The target is a DUF1854 domain-containing protein.

Target sequence: MTNSPSTLSTPSTPSTPSTSSAASPAFQLVRQPSGRLLFIGANGEQHAGVVPVRAFPLAAPDEGISLVSTEGHELAWVEQLQALPPALRTLLQEELALRDFVPEIRRLKSVSTFATPSIWTVETDRGDTSFVLKGEEDIRRLGRAALLISGSQGVQYSVPDMAALDRASRRLLERFL

Starting minibinder sequence: SKEKEKKLKEALKDLKDYKEYQIEQPAKEFGIEPSEENYKKKYPKIYEQYELQLKRAKERFGQ

Predicted complex (target, then binder):
């Protein structure tokens, strides 16, 4: 009915007004109350439930990250996480960590030495494997009884409850705590 | 372009190693007969993640 200079209902370029940043990102991500990520593109288009996907998960886990819609389409490409504004980088790092492979240690079968570095051979929910524990700082306590252990090659291993391990495993593990 | 072809080869190599390390070698150690159906059955989440990573790399660098 009304005739205006812009007769089509074009969405105005929504202002993405962060005047404090050196450069505005080409997109924004917002964590919704559901826990899902909302993608907001440069022209204001919105996609809920976007997930980050690595192209180089072993060689370059922080490079070449695709942001993928629920339909499987790439909405954005991140060349390097470290080039993103800190809030956006942290949000993506958190989401990537939720999708990372974290084997659960069921048994600590052997250790090569009680000093670090030490080669640990473990039974996990994903099969038996070995890794190098480079230092005691790679064992992180999560709350009262859980551990997260960073092994060589970037794989993290979990111990959800130290008390649930068999006695032999606990005795070996306690030598490093 | 030539740079895209190089990136594709790099991504495919990395994802092949990822599949070997995260799926095939653990399955062999656990005595699972090697097949794509058995890998997906035993490791459904990591196998689906591998498939998505592979699809994205091919679409991104496959031009």
């Amino acid at each position: 009915m009304t005739n205006s200079p812009s007769t089509l209902s074009t969405p105005s370029t929504p202002s993405t007004p962060s005047t404090s940043s050196a450069a505005s990102p080409a997109f924004q991500l917002v964590r919704q109350p559901s826990g899902r990520l909302l993608f907001i593109g440069a022209n204001g288009e919105q996609h809920a439930g976007v997930v980050p996907v690595r192209a180089f998960p072993l060689a370059a886990p922080d490079e070449g990250i695709s942001l993928v819609s629920t339909e499987g389409h790439e909405l954005a490409w991140v060349e390097q996480l470290q080039a993103l504004p800190p809030a956006l980088r942290t949000l993506l790092q958190e989401e990537l960590a939720l999708r990372d492979f974290v084997p659960e240690i069921r048994r600590l079968k052997s250790v090569s030495t009680f000093a670090t570095p030490s080669i640990w051979t473990v039974e996990t929910d994903r099969g038996d494997t070995s890794f190098v524990l480079k230092g005691e700082e790679d064992i992180r306590r999560l709350g009262r009884a859980a551990l997260l252990i960073s092994g060589s090659q970037g794989v993290q291993y979990s111990v959800p409850d130290m008390a649930a391990l068999d006695r032999a495993s606990r005795r070996l593990l306690e030598r490093f705590l | 372009s030539k740079e895209k072809e190089k990136k594709l080869k790099e991504a495919l190599k990395d994802l092949k190693d990822y599949k070997e390390y995260q799926i095939e070698q653990p399955a062999k150690e656990f005595g699972i007969e090697p097949s794509e159906e058995n890998y997906k059955k035993k490791y459904p989440k990591i196998y689906e993640q591998y498939e998505l990573q592979l699809k994205r790399a091919k679409e991104r660098f496959g031009q």

Every structure and effect described here comes from a computer prediction, and none has been measured.

The starting design is the first reference, the design each step builds on and is compared with. Substitutions p.Tyr18Glu and p.Leu52Tyr replace the binder's Tyr18, which rests against target Pro57 and Leu58, and its Leu52, which meets target Val53. The variant and the reference are predicted to bind about equally: true or false?

Prediction: False; the variant is expected to bind far worse and cannot be placed reliably on the target. Putting a charge against a nonpolar patch is a plausible cause, though either substitution could be responsible.

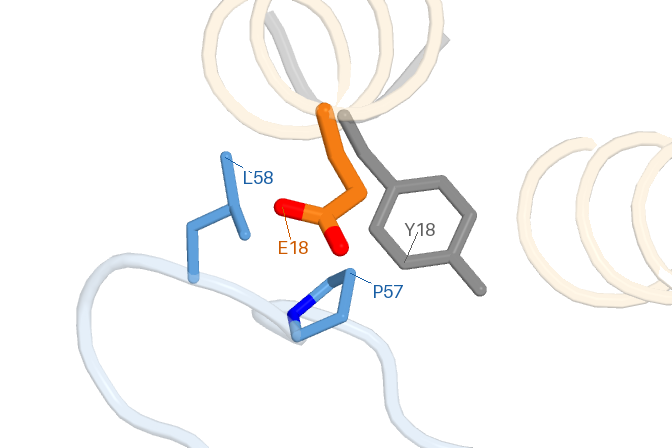
Substitution p.Tyr18Glu is overlaid on the reference pose near target Pro57 and Leu58, with the old side chain gray, the new one orange and target residues blue. Each close-up shows one of several predicted models, with close polar atoms joined by dashes; the discussion ignores those that don't recur across predictions.

Binder Asp14 lies against target Phe56, Leu58 and Ala59 and hydrogen-bonds to the backbone of the latter two, while binder Glu29 grazes target Thr129. Is the variant with p.Asp14Glu and p.Glu29Lys a weaker or stronger partner?

Prediction: Much weaker, it appears, with no dependable binding arrangement. Glutamate keeps the charge at position 14 but may be too long for those hydrogen bonds. The charge reversal at 29 could also contribute.

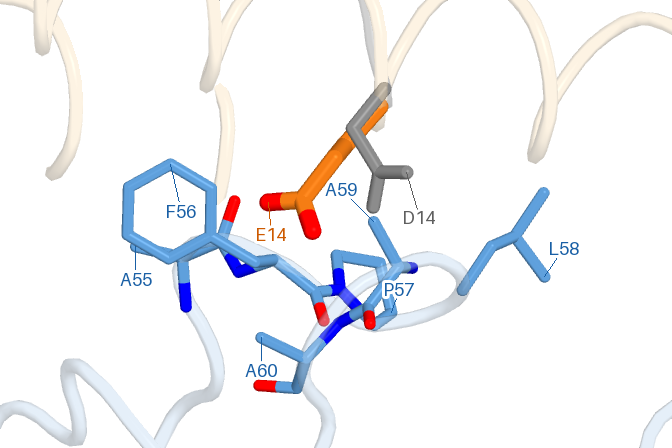
Substitution p.Asp14Glu is overlaid on the reference pose beside target Ala55 through Ala60.

In the binder's third helix, Gln49 only brushes target Arg99, and Gln53 sits against target Val53 and Pro57. Do p.Gln49Glu and p.Gln53Ile compromise recognition of the target?

Prediction: No, modelled recognition improves, and this variant becomes the reference. Glu49 forms a salt bridge with target Arg99, and Ile53 offers a nonpolar side chain to the same two nonpolar neighbours. Either could explain the gain, which comes even though binder Leu15 loses contact with target Pro57.

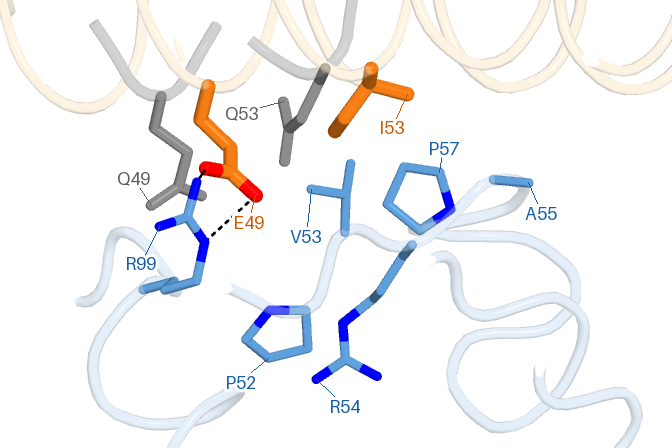
Substitutions p.Gln53Ile and p.Gln49Glu appear with target Val53, Pro57 and Arg99.

Substitution p.Tyr18Asp removes the binder ring that covers target Pro57 and Leu58. Is it true that predicted binding stays about the same?

Prediction: False; computed binding is far worse, and the binder's placement becomes uncertain. This step isolates position 18, where a short, charged side chain seems a poor match for the greasy surface opposite.

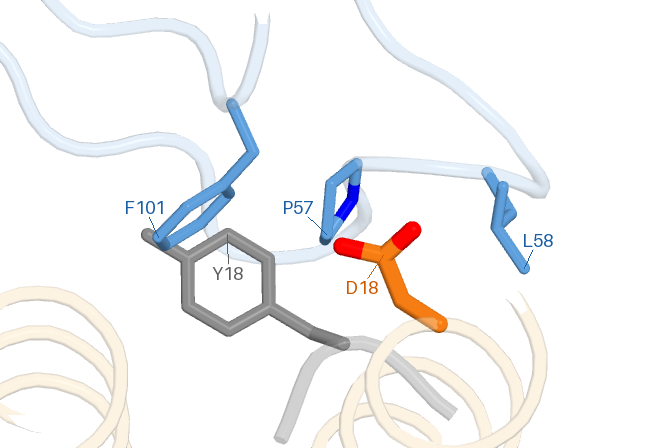
Substitution p.Tyr18Asp appears with target Pro57, Leu58 and Phe101.

Binder Ile53 contacts target Val53 and Pro57, while binder Arg60 forms a salt bridge with target Glu74 and leans on target Trp77. Do p.Ile53Thr and p.Arg60Leu make a weaker or stronger partner?

Prediction: Far weaker in the model, which finds no convincing fit. Threonine offers less nonpolar surface and leucine cannot form a salt bridge, so both substitutions may carry a cost.

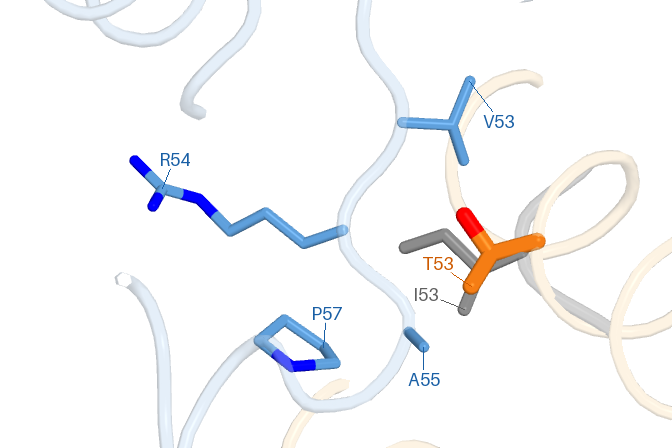
Substitution p.Ile53Thr is overlaid on the reference pose near target Val53, Ala55 and Pro57.

Binder Asp14 hydrogen-bonds to the target backbone at Leu58 and Ala59, whereas binder Ile46 has no consistent contact in this reference. Do p.Asp14Asn and p.Ile46Leu compromise recognition?

Prediction: Yes, predicted recognition suffers badly, and no reliable complex emerges. Asparagine is about the size of aspartate but neutral, which suggests that the backbone site prefers a charged acceptor. An effect of binder Leu46 cannot be excluded.

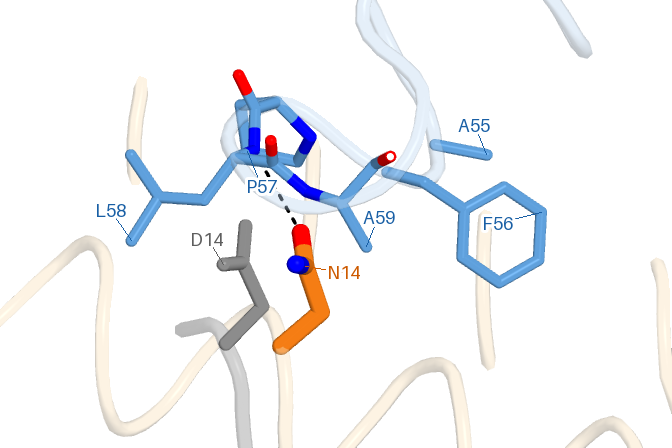
Substitution p.Asp14Asn appears with target Ala55 through Ala59.

Substitutions p.Tyr18Leu and p.Gln25Asp alter the binder's contact with target Pro57 and Leu58, along with a glutamine that has no regular partner. The two designs should bind about equally: true or false?

Prediction: False; the variant is expected to bind worse. Leu18 keeps both neighbours and Asp25 skims target Arg140, but the binder shifts and its Ile53 leaves target Pro57. Leucine may be an incomplete stand-in for the ring.

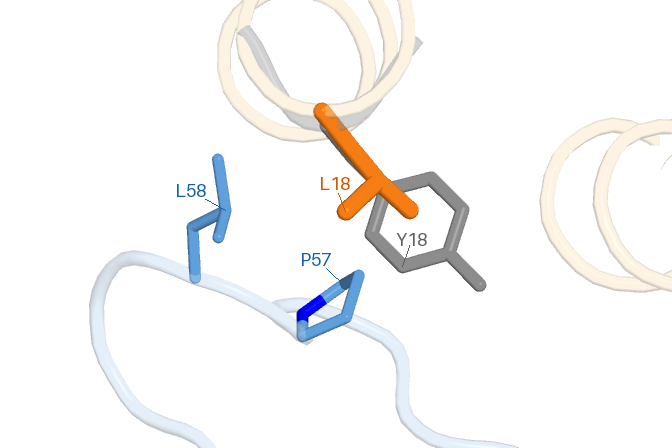
Substitution p.Tyr18Leu appears with target Pro57 and Leu58, the reference overlaid on the new pose.

Binder Arg56 lies along target Val53 and Val68, hydrogen-bonds to the backbone of target Gly72 and pairs with target Glu74. Is the p.Arg56Val variant a weaker or stronger partner?

Prediction: Stronger, according to the model, and it becomes the reference. Val56 nestles against target Val53 and Ser66. The binder shifts, bringing its Tyr21 onto target Gln153 and its Ile53 onto target Ala55. The compact side chain probably permits a fit that outweighs the lost polar bonds.

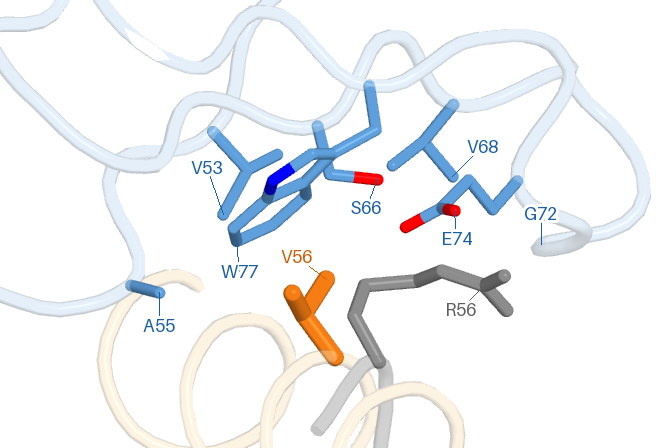
Substitution p.Arg56Val appears with target Val53, Ser66, Val68, Gly72 and Glu74.

Binder Asp17 only just reaches target Leu58, and binder Phe61 rests on target Phe56 and Trp77. Do p.Asp17Asn and p.Phe61Trp compromise recognition?

Prediction: No, computed recognition improves, and both substitutions join the reference. Trp61 keeps the aromatic contacts and adds target Ala55, while Asn17 stays peripheral. The larger ring is the likelier explanation, although this step does not separate the two.

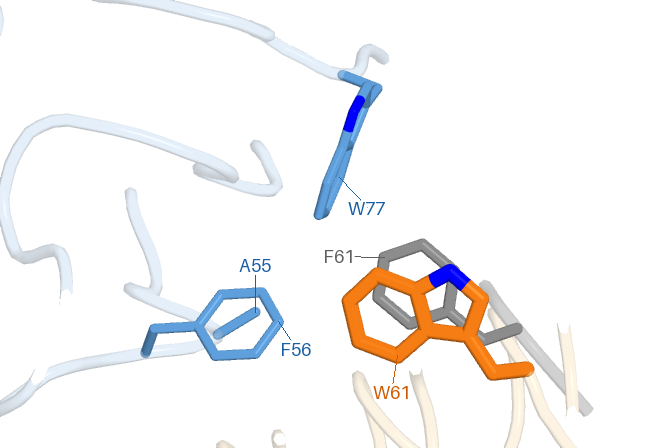
Substitution p.Phe61Trp appears with target Ala55, Phe56 and Trp77.

Binder Ala11 touches target Phe56, and binder Glu29 now lies against target Asp128. True or false: p.Ala11Leu with p.Glu29Asn leaves predicted binding about equal?

Prediction: False; modelled binding is far worse. Leu11 reaches target Ala55 as well as Phe56, and Asn29 hydrogen-bonds to the backbone of target Asp128. These contacts do not explain so large a loss.

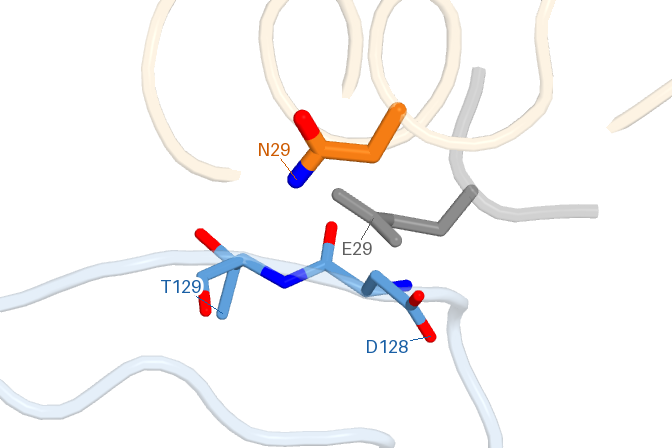
Substitution p.Glu29Asn appears with target Asp128 and Thr129.

Binder Glu10 grazes target Phe56, and binder Leu52 sits on target Val53. With p.Glu10Leu and p.Leu52Phe, is the binder a weaker or stronger partner?

Prediction: Much weaker, the model suggests. Each new residue keeps its predecessor's contact, so the cause is unclear. Both variants with a ring at binder position 52 fare badly, hinting at limited room, but each carries a second substitution.

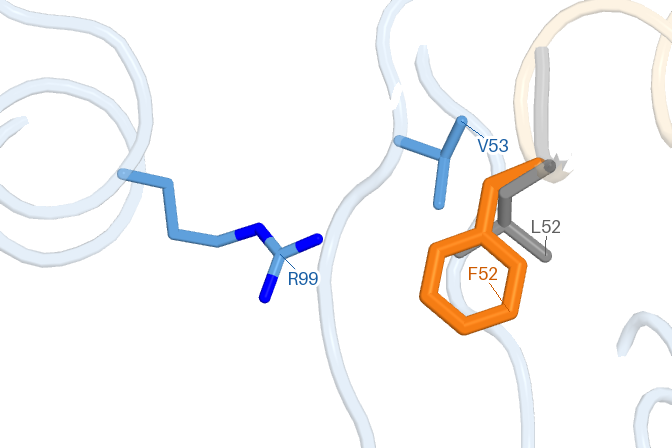
Substitution p.Leu52Phe appears with target Val53 and Arg99, the reference overlaid on the new pose.

Binder Asn17 makes only glancing contact with target Leu58. Does p.Asn17Tyr compromise recognition?

Prediction: No, predicted recognition is essentially unaffected, and the reference keeps Asn17. The tyrosine also merely brushes target Leu58, so its extra surface probably goes unused.

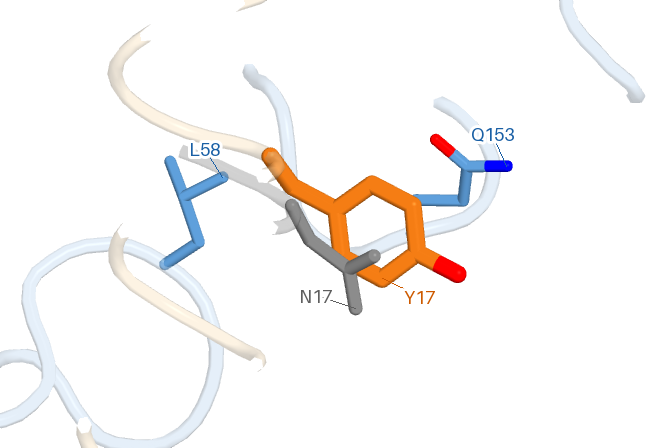
Substitution p.Asn17Tyr appears with target Leu58 and Gln153.

Substitution p.Tyr18Leu, now on its own, replaces the binder ring over target Pro57 and Leu58. The variant should bind about as well as the reference: true or false?

Prediction: False; it is computed to bind worse. Leu18 touches both residues and also target Phe101, but binder Tyr21 loses its contact with target Gln153. The loss is milder than with aspartate, suggesting that nonpolar character does part of the job and tyrosine's shape does more.

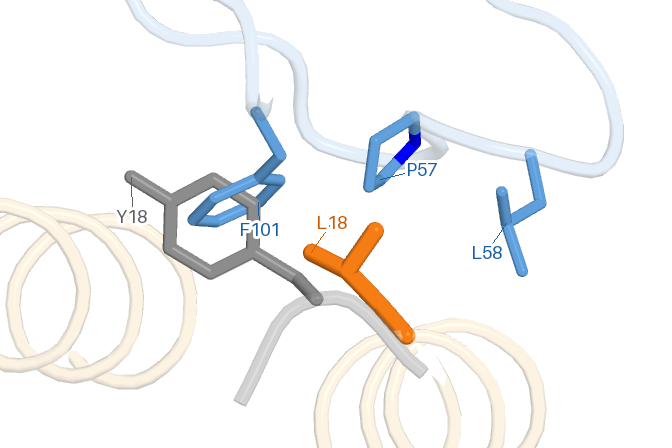
Substitution p.Tyr18Leu appears with target Pro57, Leu58 and Phe101.

Binder Asn17 skims target Leu58, and binder Glu29 rests against target Asp128. Do p.Asn17Phe and p.Glu29Leu give a weaker or stronger partner?

Prediction: Weaker, as modelled. Phe17 stays marginal, and Leu29 scarcely reaches target Gln153 and Val155. Binder Pro26 and Phe30 gain contact with target Phe101, where binder Gln22 trades packing for a backbone hydrogen bond, and binder Tyr21 leaves target Gln153. Since position 17 tolerates tyrosine, the substitution at 29 is the likelier cause.

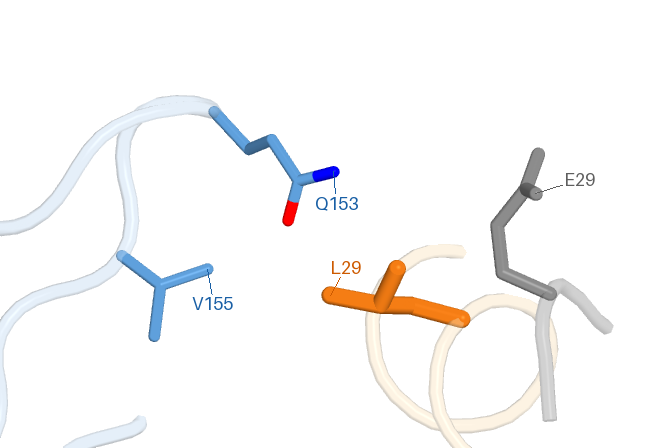
Substitution p.Glu29Leu appears with target Gln153 and Val155, the reference overlaid on the new pose.

Binder Gln25 has no lasting contact with the target. Does p.Gln25Asn compromise recognition?

Prediction: Yes, recognition is expected to suffer. Asn25 gains a hydrogen bond to the backbone of target Gln153, while binder Tyr21 stops packing against that residue. The new bond may come at the expense of a more useful contact.

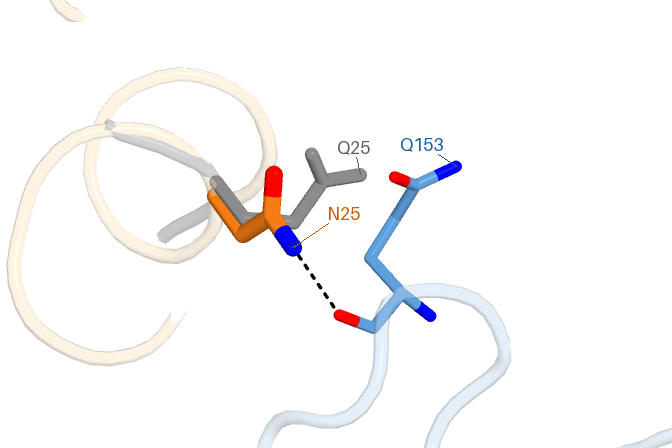
Substitution p.Gln25Asn appears with target Gln153, the reference overlaid on the new pose.

Substitution p.Gln25Thr replaces the same unengaged binder glutamine. Is it true that variant and reference are predicted to bind about equally?

Prediction: True, about equally in the model, and the reference keeps Gln25. Thr25 likewise finds no steady partner, which may be why it is tolerated. Binder Lys45 gains contact with target Phe101 as binder Gln22 loses it.

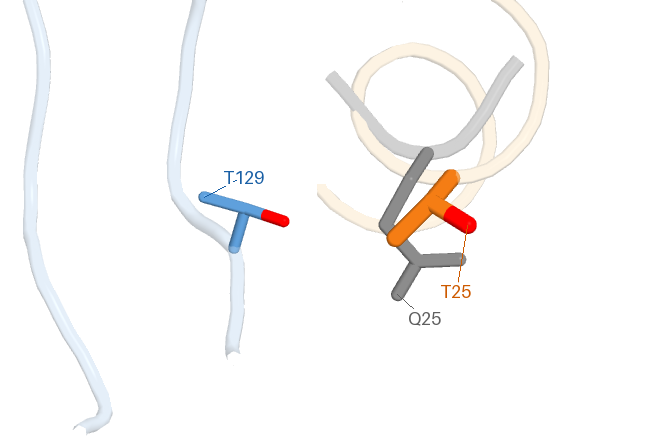
Substitution p.Gln25Thr appears with target Thr129.

Binder Asp14 touches target Phe56 and bonds to the backbone of target Leu58 and Ala59, while binder Glu29 meets target Asp128. Is the variant with p.Asp14Ile and p.Glu29Asn a weaker or stronger partner?

Prediction: Far weaker, as computed, with no trustworthy placement. Isoleucine's side chain cannot form the aspartate's hydrogen bonds, a likely cost. However, p.Glu29Asn also features in an earlier large loss and may share the blame.

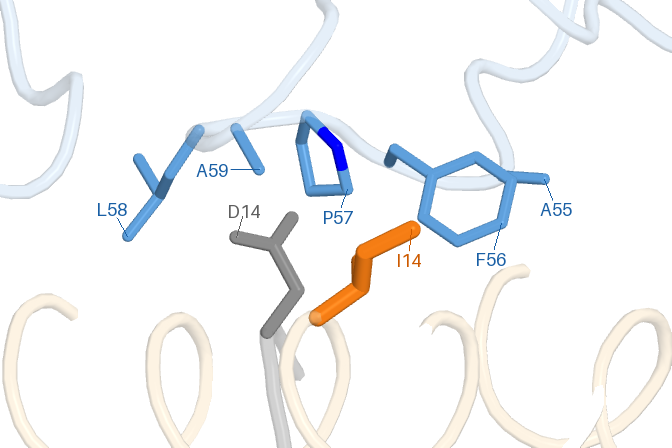
Substitution p.Asp14Ile is overlaid on the reference pose beside target Ala55 through Ala59.

Binder Asn17 lies at the edge of target Leu58, and binder Trp61 covers target Ala55, Phe56 and Trp77. Do p.Asn17Trp and p.Trp61Tyr compromise recognition?

Prediction: Yes, modelled recognition is compromised. Trp17 remains peripheral, while Tyr61 keeps only target Phe56. Losing target Ala55 and Trp77 is the probable reason, though the two substitutions are not tested apart.

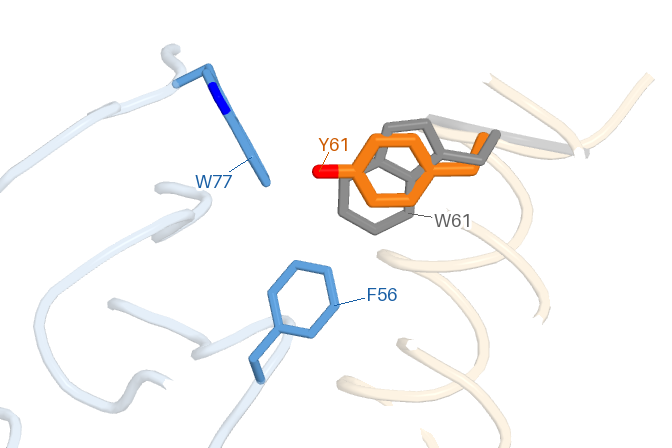
Substitution p.Trp61Tyr appears with target Phe56 and Trp77, the reference overlaid on the new pose.

Which design comes out best overall? It carries p.Asp17Asn, p.Gln49Glu, p.Gln53Ile, p.Arg56Val and p.Phe61Trp. It is predicted to bind far better than the starting design, and its interface is modelled with confidence.

Final sequence: SKEKEKKLKEALKDLKNYKEYQIEQPAKEFGIEPSEENYKKKYPKIYEEYELILKVAKERWGQ

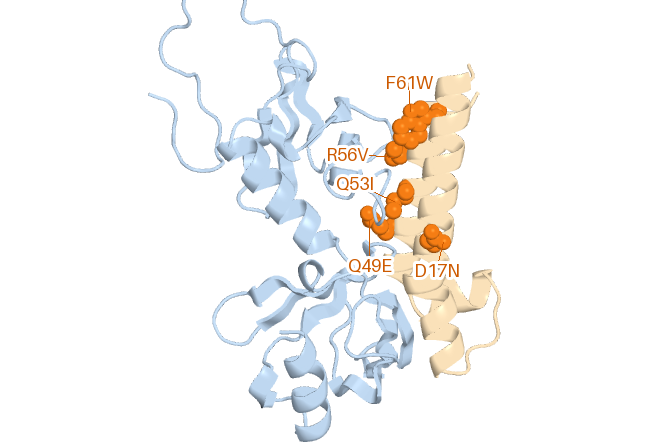
The final complex shows the target in pale blue and the binder in pale orange, with side chains that differ from the start as orange spheres.

What does this target want from a binder? The predictions favor nonpolar cover along the target's stretch from Val53 to Leu58, with a few well-placed polar bonds. On the binder's first helix, that means tyrosine at 18 over target Pro57 and Leu58, and aspartate at 14 for the backbone of target Leu58 and Ala59. Binder Tyr21 against target Gln153 also seems worth preserving.

On the third helix, they favor aliphatic Leu52, Ile53 and Val56 around target Val53, and a broad tryptophan ring at 61 across target Ala55, Phe56 and Trp77. Salt bridges join binder Glu49 to target Arg99 and binder Arg60 to target Glu74. Of the retained substitutions, only p.Arg56Val is shown to help on its own.

The predictions argue against an acid or leucine at binder position 18 and asparagine at 25. On the less direct evidence of paired substitutions, they also discourage replacing binder Ala11, Asp14, Glu29 or Arg60, or placing a ring at 52, threonine at 53 or tyrosine at 61. Extra bulk at 17 brings no predicted benefit.